# Antibody side chains against the TIM50 FCP1 homology domain

The target was the FCP1 homology domain of mitochondrial import inner membrane translocase subunit TIM50 from Gibberella zeae.

Target sequence: TFERPYTLCLSLDDLLIHSEWTREHGWRIAKRPGVDYFIRYLSQYYELVLFTTTPYATGEPVMRKLDPFRLILWPLYREATKFEDGEIVKDLSYLNRDLSKVIIIDTKAKHVRNQPDNAIILDPWKGDKDDKNLVNLIPFLEYI

Starting Fv, with heavy chain (HC) and light chain (LC) each numbered sequentially: VH: QVQLVQSGGGVVQPGRSLKLSCLASGYDFTYYAMNWVKQRPGRGLEWIGRILTESGGTHYNQDFKDRFTISRDKSKNTLYLQMNSLRPEDTAVYYCARIFNIALSDWGQGTLVTVSS VL: DIQMTQSPSTLSASVGDRVTITCKASENVRLRLSWYQQKPGKAPKLLIYGIAFLQTGVPSRFSGSGSGTDFTLTISSLQPDDFATYYCGQTASLPRTFGQGTKVEVK

In silico complex, binder last:
């Protein structure tokens, strides 16, 4: 029988990139140190899913540059999120996956509150170019 | 600082009921599942069940589902365990625990329940 | 239900020893394996989550390893504060389950 791969869901803003408004250049997007390697390496171990609160129109151009080889095969934007009690929820029940095989990494617990058992919550990345926290996750995520 | 402060234990006779409380502070209570864990004297840890604090949805270990009920009060940041028809084998320390980052990361201090005739 | 089996049940050791405790799951628990320390009269304390992630405030002499169904907690150089009972636990499925515990006691 066909067996489904294990699934790693990733947020976008303040996990993989950081966006800033500047007076001189408008919105600027920085890539988190090590993000290209992170995506490339973990795509060998996981079905990678993007699950972001960023709207499709804004997020899709960002993802074309960030992930040009489409290693994140399933990009889910704001239009795929659920709205409950005035707040966005990334509801994993809609993934059609065995949730015992799903992990979501996010920076805001409120977005993943419908399945808190599946969430790893990290501090938001705010543009520190010396950050090593994304790359330091890789050895632990290899334990699939 | 996450704190889970437990109360409500004591000595009771078999057949009676008891309701345990676990007051949470230091985090957004409705964003995380809460669990109850039983530990008999000198024994290991036994999971009783958990509640999704936002929705109220529960899941129980089958050994407890007929007599024990987990609930919460979102406005008081408080988790409850209602224990009915208590038996001597229910004598144990009961812990509340919060799941965070796929583990039971924060635990209350424990509440002793003694059921004796 | 996923059964968790620890070995040994009791371990006698001296300060400075390298201590290894193993945990075997009856099914693949993937990343959702944790280790807890418990001293008499106290609540369990999380040491390791996600097989090998060290919880904040836990000394670096503690480490975790393994995959799938076979996991190991290692204390590289046992300290007096480390005499305690250790449990593995899984959150991969409901009901959540724990190993029976390993008591580390002074030799």
């Amino acid at each position: 029988t066909f067996e489904r791969p294990y699934t790693l869901c990733l947020s976008l803003d303040d996990l993989l990139i950081h966006s800033e408004w500047t007076r001189e250049h408008g919105w600027r997007i920085a890539k988190r140190p090590g993000v290209d390697y992170f995506i490339r390496y973990l795509s060998q171990y996981y079905e990678l899913v993007l699950f972001t609160t960023t709207p499709y129109a804004t997020g899709e151009p960002v993802m074309r540059k960030l992930d040009p080889f489409r290693l994140i095969l399933w990009p889910l934007y704001r239009e795929a999120t659920k709205f409950e009690d005035g707040e966005i929820v990334k509801d994993l029940s809609y993934l059609n996956r065995d949730l015992s095989k799903v992990i979501i990494i996010d920076t805001k617990a409120k977005h993943v509150r419908n399945q808190p058992d599946n969430a790893i919550i990290l501090d938001p990345w705010k543009g520190d170019k010396d950050d090593k926290n994304l790359v330091n996750l890789i050895p632990f995520l290899e334990y699939i | 600082q996450v704190q889970l402060v437990q109360s409500g234990g004591g000595v009771v006779q078999p057949g009676r009921s008891l309701k345990l409380s676990c007051l949470a502070s230091g985090y957004d209570f409705t964003y995380y599942a809460m669990n109850w864990v039983k530990q008999r004297p000198g024994r290991g840890l036994e999971w009783i069940g958990r509640i999704l604090t936002e929705s109220g949805g529960t899941h129980y270990n089958q050994d407890f589902k007929d007599r024990f009920t987990i609930s919460r009060d979102k406005s008081k940041n408080t988790l409850y365990l209602q224990m009915n028809s208590l038996r001597p084998e229910d004598t144990a320390v009961y812990y509340c625990a919060r799941i965070f980052n796929i583990a039971l990361s924060d635990w209350g201090q424990g509440t002793l329940v003694t059921v004796s005739s | 239900d996923i059964q968790m089996t620890q070995s040994p049940s009791t371990l006698s050791a001296s300060v400075g020893d390298r201590v290894t405790i193993t945990c075997k799951a009856s099914e693949n628990v993937r990343l959702r394996l944790s280790w807890y320390q418990q001293k008499p009269g106290k609540a369990p304390k999380l040491l390791i989550y996600g097989i090998a992630f060290l919880q904040t405030g836990v000394p670096s002499r503690f480490s975790g390893s393994g995959s799938g169904t076979d996991f190991t907690l290692t204390i590289s150089s046992l300290q007096p504060d480390d005499f305690a009972t250790y449990y593995c636990g899984q959150t991969a499925s409901l009901p959540r389950t724990f190993g029976q515990g390993t008591k580390v006691e002074v030799k």

All structures were computed, and effects on binding were inferred from these models rather than measured.

## CDR-H1 and CDR-L1

Swapping HC tyrosine 32 to phenylalanine left predicted affinity about the same. Either ring rested against Ala109 in a target helix, so the hydroxyl appeared to add little. The starting design remained the running best.

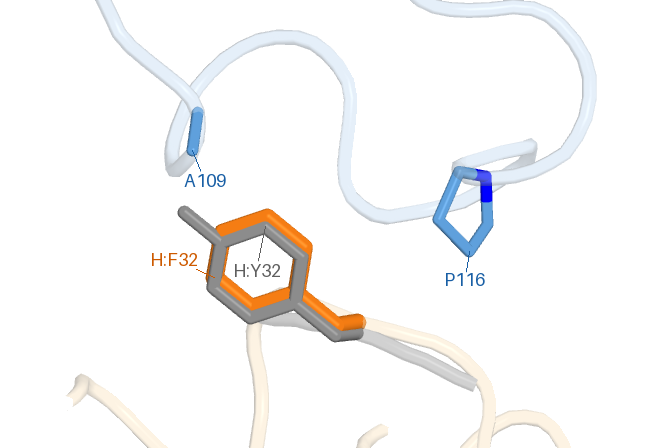
HC tyrosine 32 to phenylalanine near target Ala109 and Pro116, with the old side chain in gray, the new one in orange and target residues in blue. Here and below, any dashes link polar atoms that lie close in one sampled model; the discussion ignores those that don't recur across predictions.

The LC arginine 32 to lysine mutant came out far behind in the prediction. Arginine had hydrogen-bonded to the target backbone at Val102 and Asp117, whereas the lysine mutant could not be placed reliably on the target. Positive charge alone was evidently insufficient, perhaps because lysine's compact amine could not span the same backbone groups. The swap was dropped.

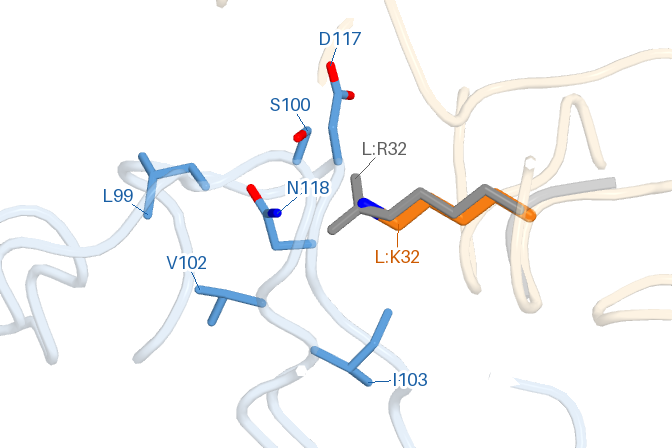
LC arginine 32 to lysine, with target Val102, Ile103 and Asp117.

Changing LC arginine 32 to phenylalanine was predicted to improve binding. The backbone hydrogen bonds gave way to packing against Ile103 in a target strand, and LC Arg30 gained a hydrogen bond to the backbone of target Ser100. Covering a hydrophobic side chain with a ring plausibly paid better than the polar contacts had, since burying arginine means stripping water from a charge. This mutant became the running best.

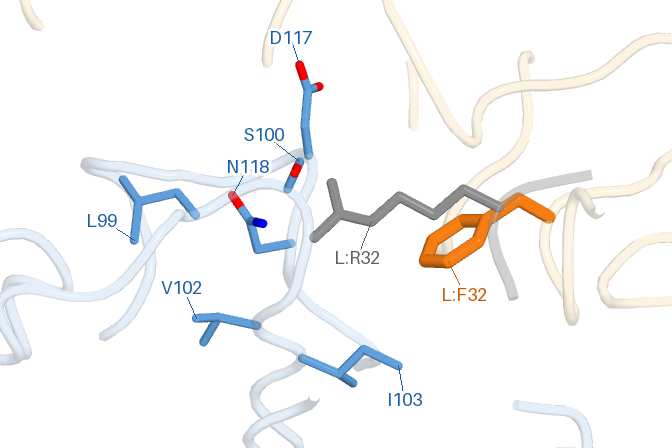
LC arginine 32 to phenylalanine, with target Ser100, Val102, Ile103 and Asp117.

## The heavy chain along target Ala109 to Asp117

Predicted affinity was higher with HC leucine 52 to isoleucine. Both isomers lay against target Pro116, but in the mutant HC Glu54 also packed against Arg113, in a target loop, and formed a salt bridge with it. Isoleucine branches closer to the backbone and may have settled CDR-H2 in a position that allowed this pairing. The swap joined LC Phe32 in the running best.

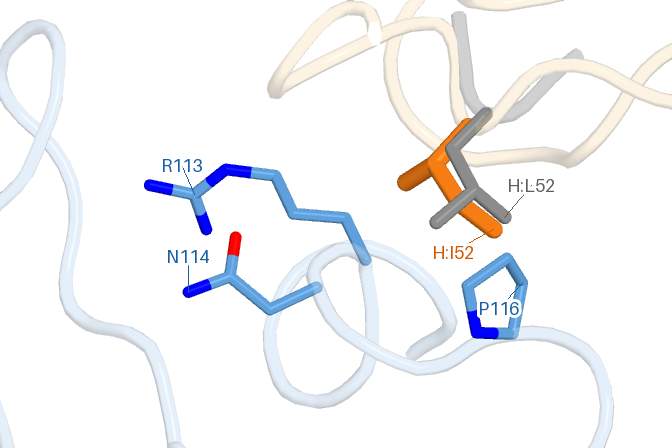
HC leucine 52 to isoleucine, with target Arg113, Asn114 and Pro116.

HC tyrosine 31 to aspartate was predicted to impair binding. Tyrosine had lain across target Ala109, Lys110 and Arg113. Aspartate still touched Ala109 and Lys110, and both it and HC Asp28 formed salt bridges to that lysine, but the packing on Arg113 was gone. The new ion pairs apparently did not make up for the ring's broad surface, and tyrosine stayed.

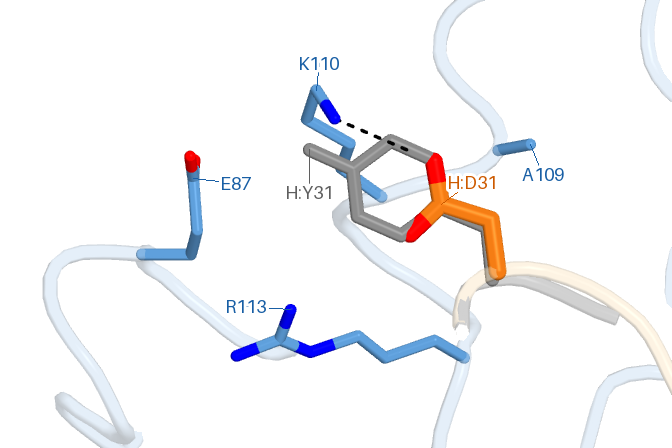
HC tyrosine 31 to aspartate, with target Ala109, Lys110 and Arg113.

Tried on the updated running best, HC tyrosine 32 to phenylalanine again made no appreciable difference to the prediction. Contact with target Ala109 persisted without the hydroxyl, and the swap was not kept.

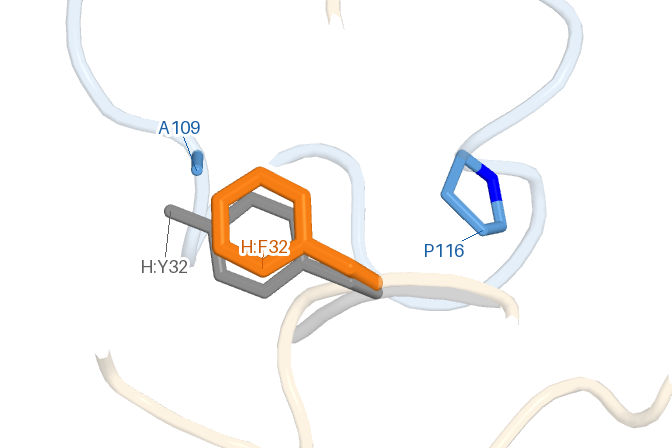
HC tyrosine 32 to phenylalanine, with target Ala109 and Pro116.

With HC tyrosine 32 to methionine, predicted affinity was lower. Where the ring had sat against target Ala109, methionine only grazed Ala109 and Pro116. Since phenylalanine had been tolerated, a flat, rigid side chain seemed to matter more than hydrophobicity alone. The running best kept its tyrosine.

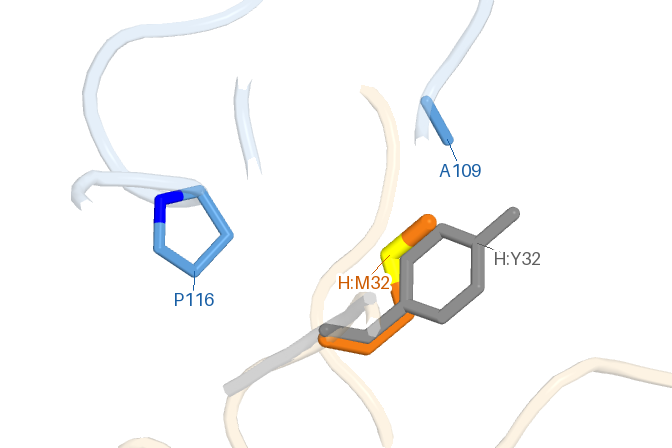
HC tyrosine 32 to methionine, with target Ala109 and Pro116.

The swap of HC arginine 50 to tyrosine was predicted to impair binding severely. Arginine had formed a salt bridge with target Asp117, and the mutant yielded no trustworthy model of the complex. A neutral ring could not supply that countercharge, a likely cause, although its different shape may also have contributed. Arginine was retained.

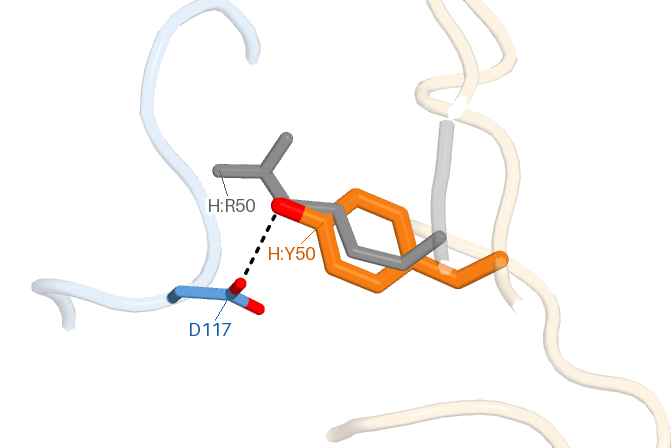
HC arginine 50 to tyrosine, with target Asp117.

## The target strands and the Phe140 helix

LC phenylalanine 32 to tryptophan fell far behind the running best in the prediction. The indole still lay against target Ile103, but HC Ile52 lost its contact with target Pro116. The larger ring may have shifted the whole Fv, so that extra bulk on one chain cost packing on the other. The mutant was set aside.

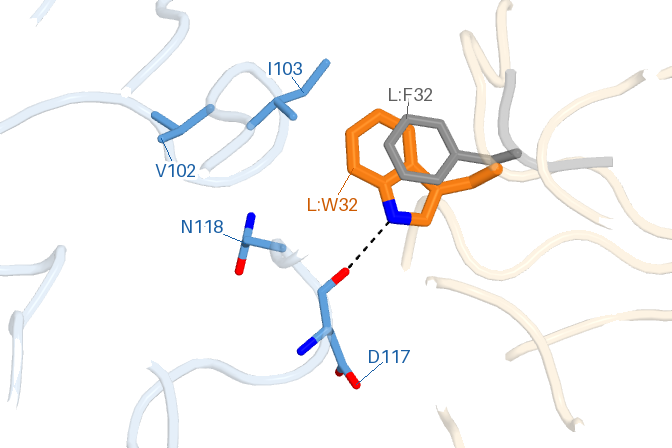
LC phenylalanine 32 to tryptophan, with target Val102, Ile103, Asp117 and Asn118.

The HC phenylalanine 100 to leucine mutant came out level in the prediction. Phenylalanine had packed against Ile121 in a target strand, which leucine only brushed. The looser contact carried no clear cost, suggesting that this ring contributed modestly. The running best was unchanged.

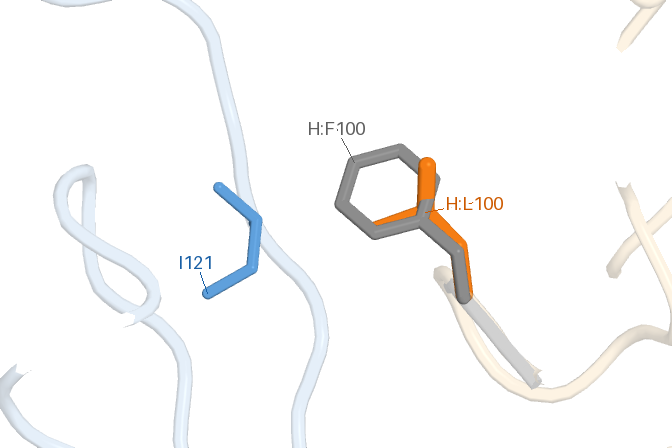
HC phenylalanine 100 to leucine, with target Ile121.

Trimming LC phenylalanine 32 to alanine lowered predicted affinity. The packing on target Ile103 disappeared, and alanine found no lasting partner. HC Asn101 gained contact with target Ile120, and LC Leu31 with target Leu141, but these apparently did not compensate. With alanine seemingly too small and tryptophan too large, phenylalanine stayed.

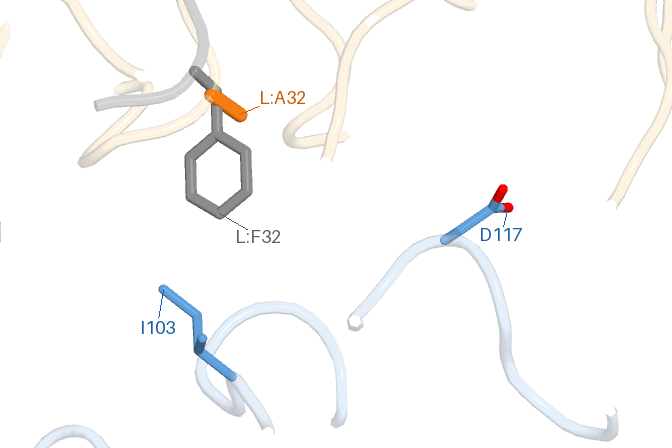
LC phenylalanine 32 to alanine, with target Ile103 and Asp117.

For LC phenylalanine 53 to histidine, predicted binding was essentially unchanged. Each ring lay against Phe140 in a target helix, and in the mutant HC Asn101 also packed on target Ile120. A smaller, more polar ring thus seemed able to do the same job, but the swap was not carried forward.

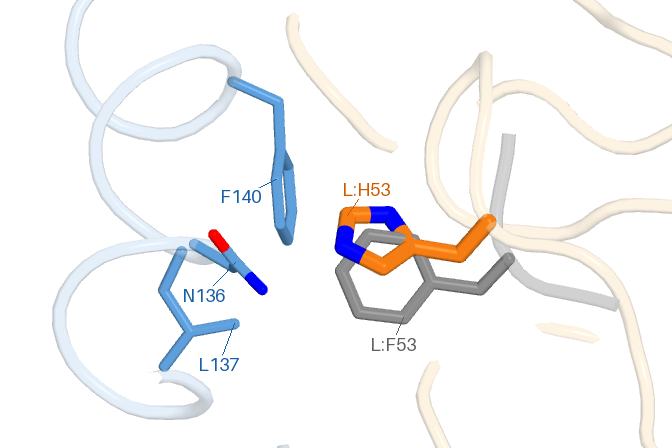
LC phenylalanine 53 to histidine, with target Asn136, Leu137 and Phe140.

Shortening HC isoleucine 102 to valine neither helped nor hurt in the prediction. Isoleucine had only skimmed target Asp117, Ala119 and Ile120, and valine stayed in faint contact with Ile120. There was probably little packing to lose, and the running best stood.

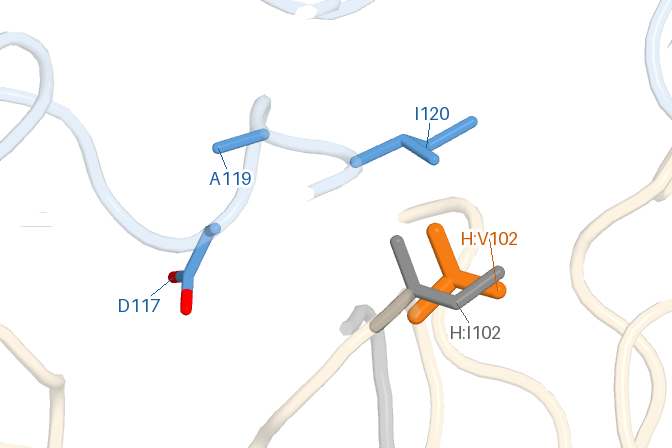
HC isoleucine 102 to valine, with target Asp117, Ala119 and Ile120.

## CDR-H1 and CDR-H3

Predicted affinity was much lower for HC tyrosine 31 to glutamine. Tyrosine had covered target Ala109, Lys110 and Arg113, while the mutant's placement was too uncertain to read contacts from. Glutamine offered neither a ring nor the negative charge of aspartate, which may have been why it fared worse than either. It was discarded.

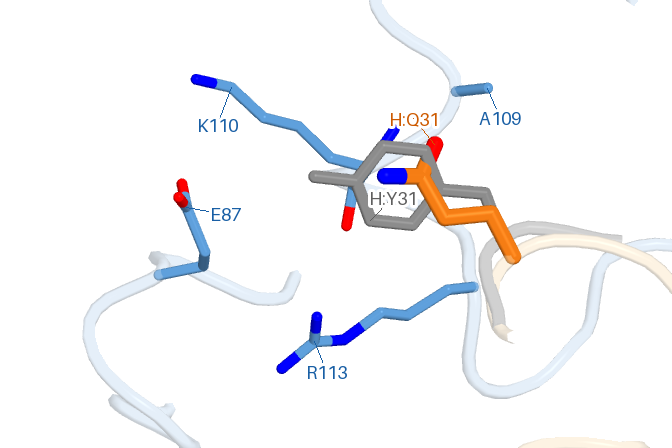
HC tyrosine 31 to glutamine, with target Ala109, Lys110 and Arg113.

HC threonine 30 to glutamate had no clear effect on predicted binding. Both side chains made only glancing contact with target Arg113, and no salt bridge formed. An acid merely in the neighborhood of a basic residue seemed to gain nothing, so threonine remained.

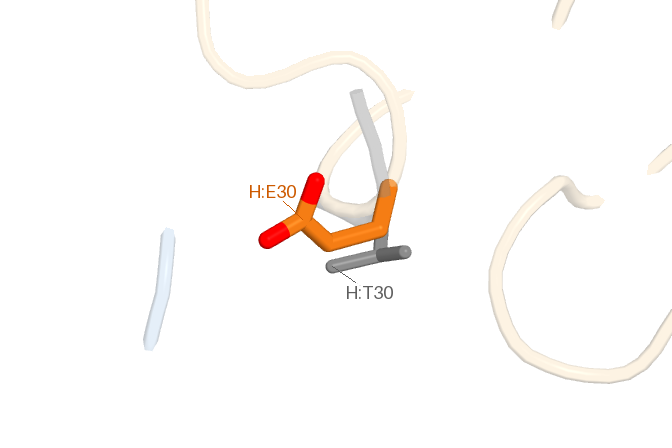
HC threonine 30 to glutamate, with no target residue close enough to be drawn.

The HC isoleucine 99 to phenylalanine mutant came out ahead in the prediction. In the running best, isoleucine had scarcely reached target Asp117, whereas phenylalanine packed against both Asp117 and Pro116. The longer side chain probably filled an underused space, and aromatic faces are good partners for proline rings. The swap was added to the running best.

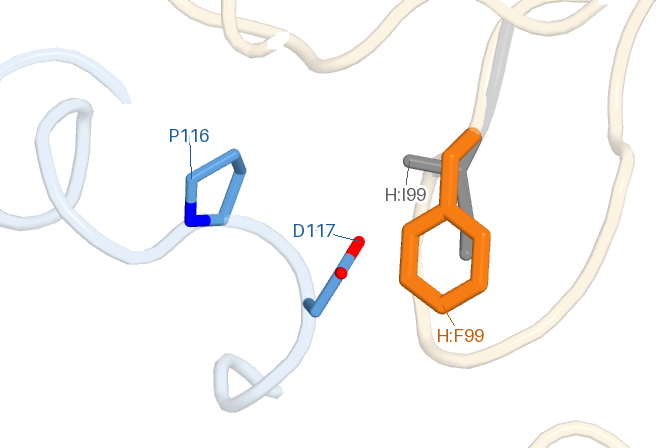
HC isoleucine 99 to phenylalanine, with target Pro116 and Asp117.

In this background, HC tyrosine 31 to aspartate again came out behind in the prediction. Aspartate kept contact with target Ala109 and Lys110 and now formed salt bridges to both Lys110 and Arg113, while HC Asp28 also paired with Lys110. Tyrosine's packing on Arg113 was still lost. Surface ion pairs compete with water, which may explain why even this charge matching fell short. Tyrosine was kept.

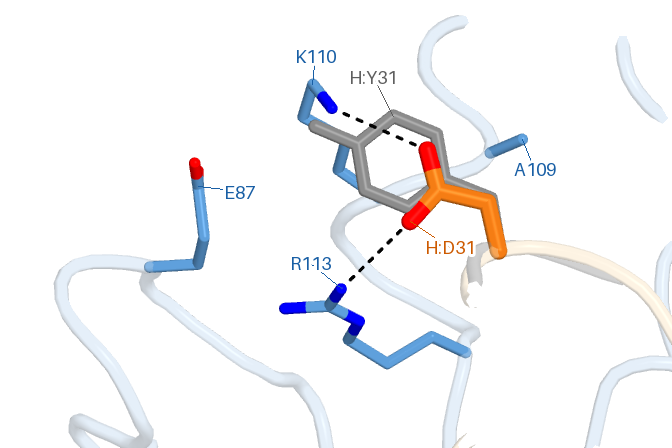
HC tyrosine 31 to aspartate, with target Ala109, Lys110 and Arg113.

## The whole interface

The overall best combined LC arginine 32 to phenylalanine, HC leucine 52 to isoleucine and HC isoleucine 99 to phenylalanine. It came out far ahead of the starting design in the prediction, with a confidently modelled interface.

Final Fv: VH: QVQLVQSGGGVVQPGRSLKLSCLASGYDFTYYAMNWVKQRPGRGLEWIGRIITESGGTHYNQDFKDRFTISRDKSKNTLYLQMNSLRPEDTAVYYCARFFNIALSDWGQGTLVTVSS VL: DIQMTQSPSTLSASVGDRVTITCKASENVRLFLSWYQQKPGKAPKLLIYGIAFLQTGVPSRFSGSGSGTDFTLTISSLQPDDFATYYCGQTASLPRTFGQGTKVEVK

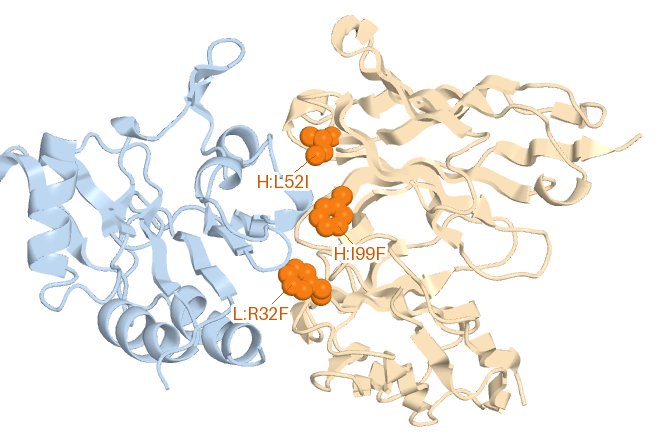
The whole final complex, with the target in pale blue, the binder in pale orange and side chains that differ from the start as orange spheres.

The predictions favored close packing around a charged anchor at target Asp117. That residue formed salt bridges with HC Arg50 and LC Arg96, although only the former was tested. Beside it, target Pro116 was best served by HC Ile52 and HC Phe99, with HC Glu54 pairing with target Arg113. Target Ile103 called for a phenylalanine-sized ring at LC 32. The surface formed by target Ala109, Lys110 and Arg113 preferred tyrosine at HC 31 and either tyrosine or phenylalanine at HC 32. There was more latitude at LC 53, against target Phe140, and at HC 30, 100 and 102, though none of the swaps there brought a gain.

The models argued against giving up the arginine at HC 50, placing lysine, alanine or tryptophan at LC 32, and using methionine at HC 32. They also disfavored trading the ring at HC 31 for a smaller polar side chain, even one that made new salt bridges.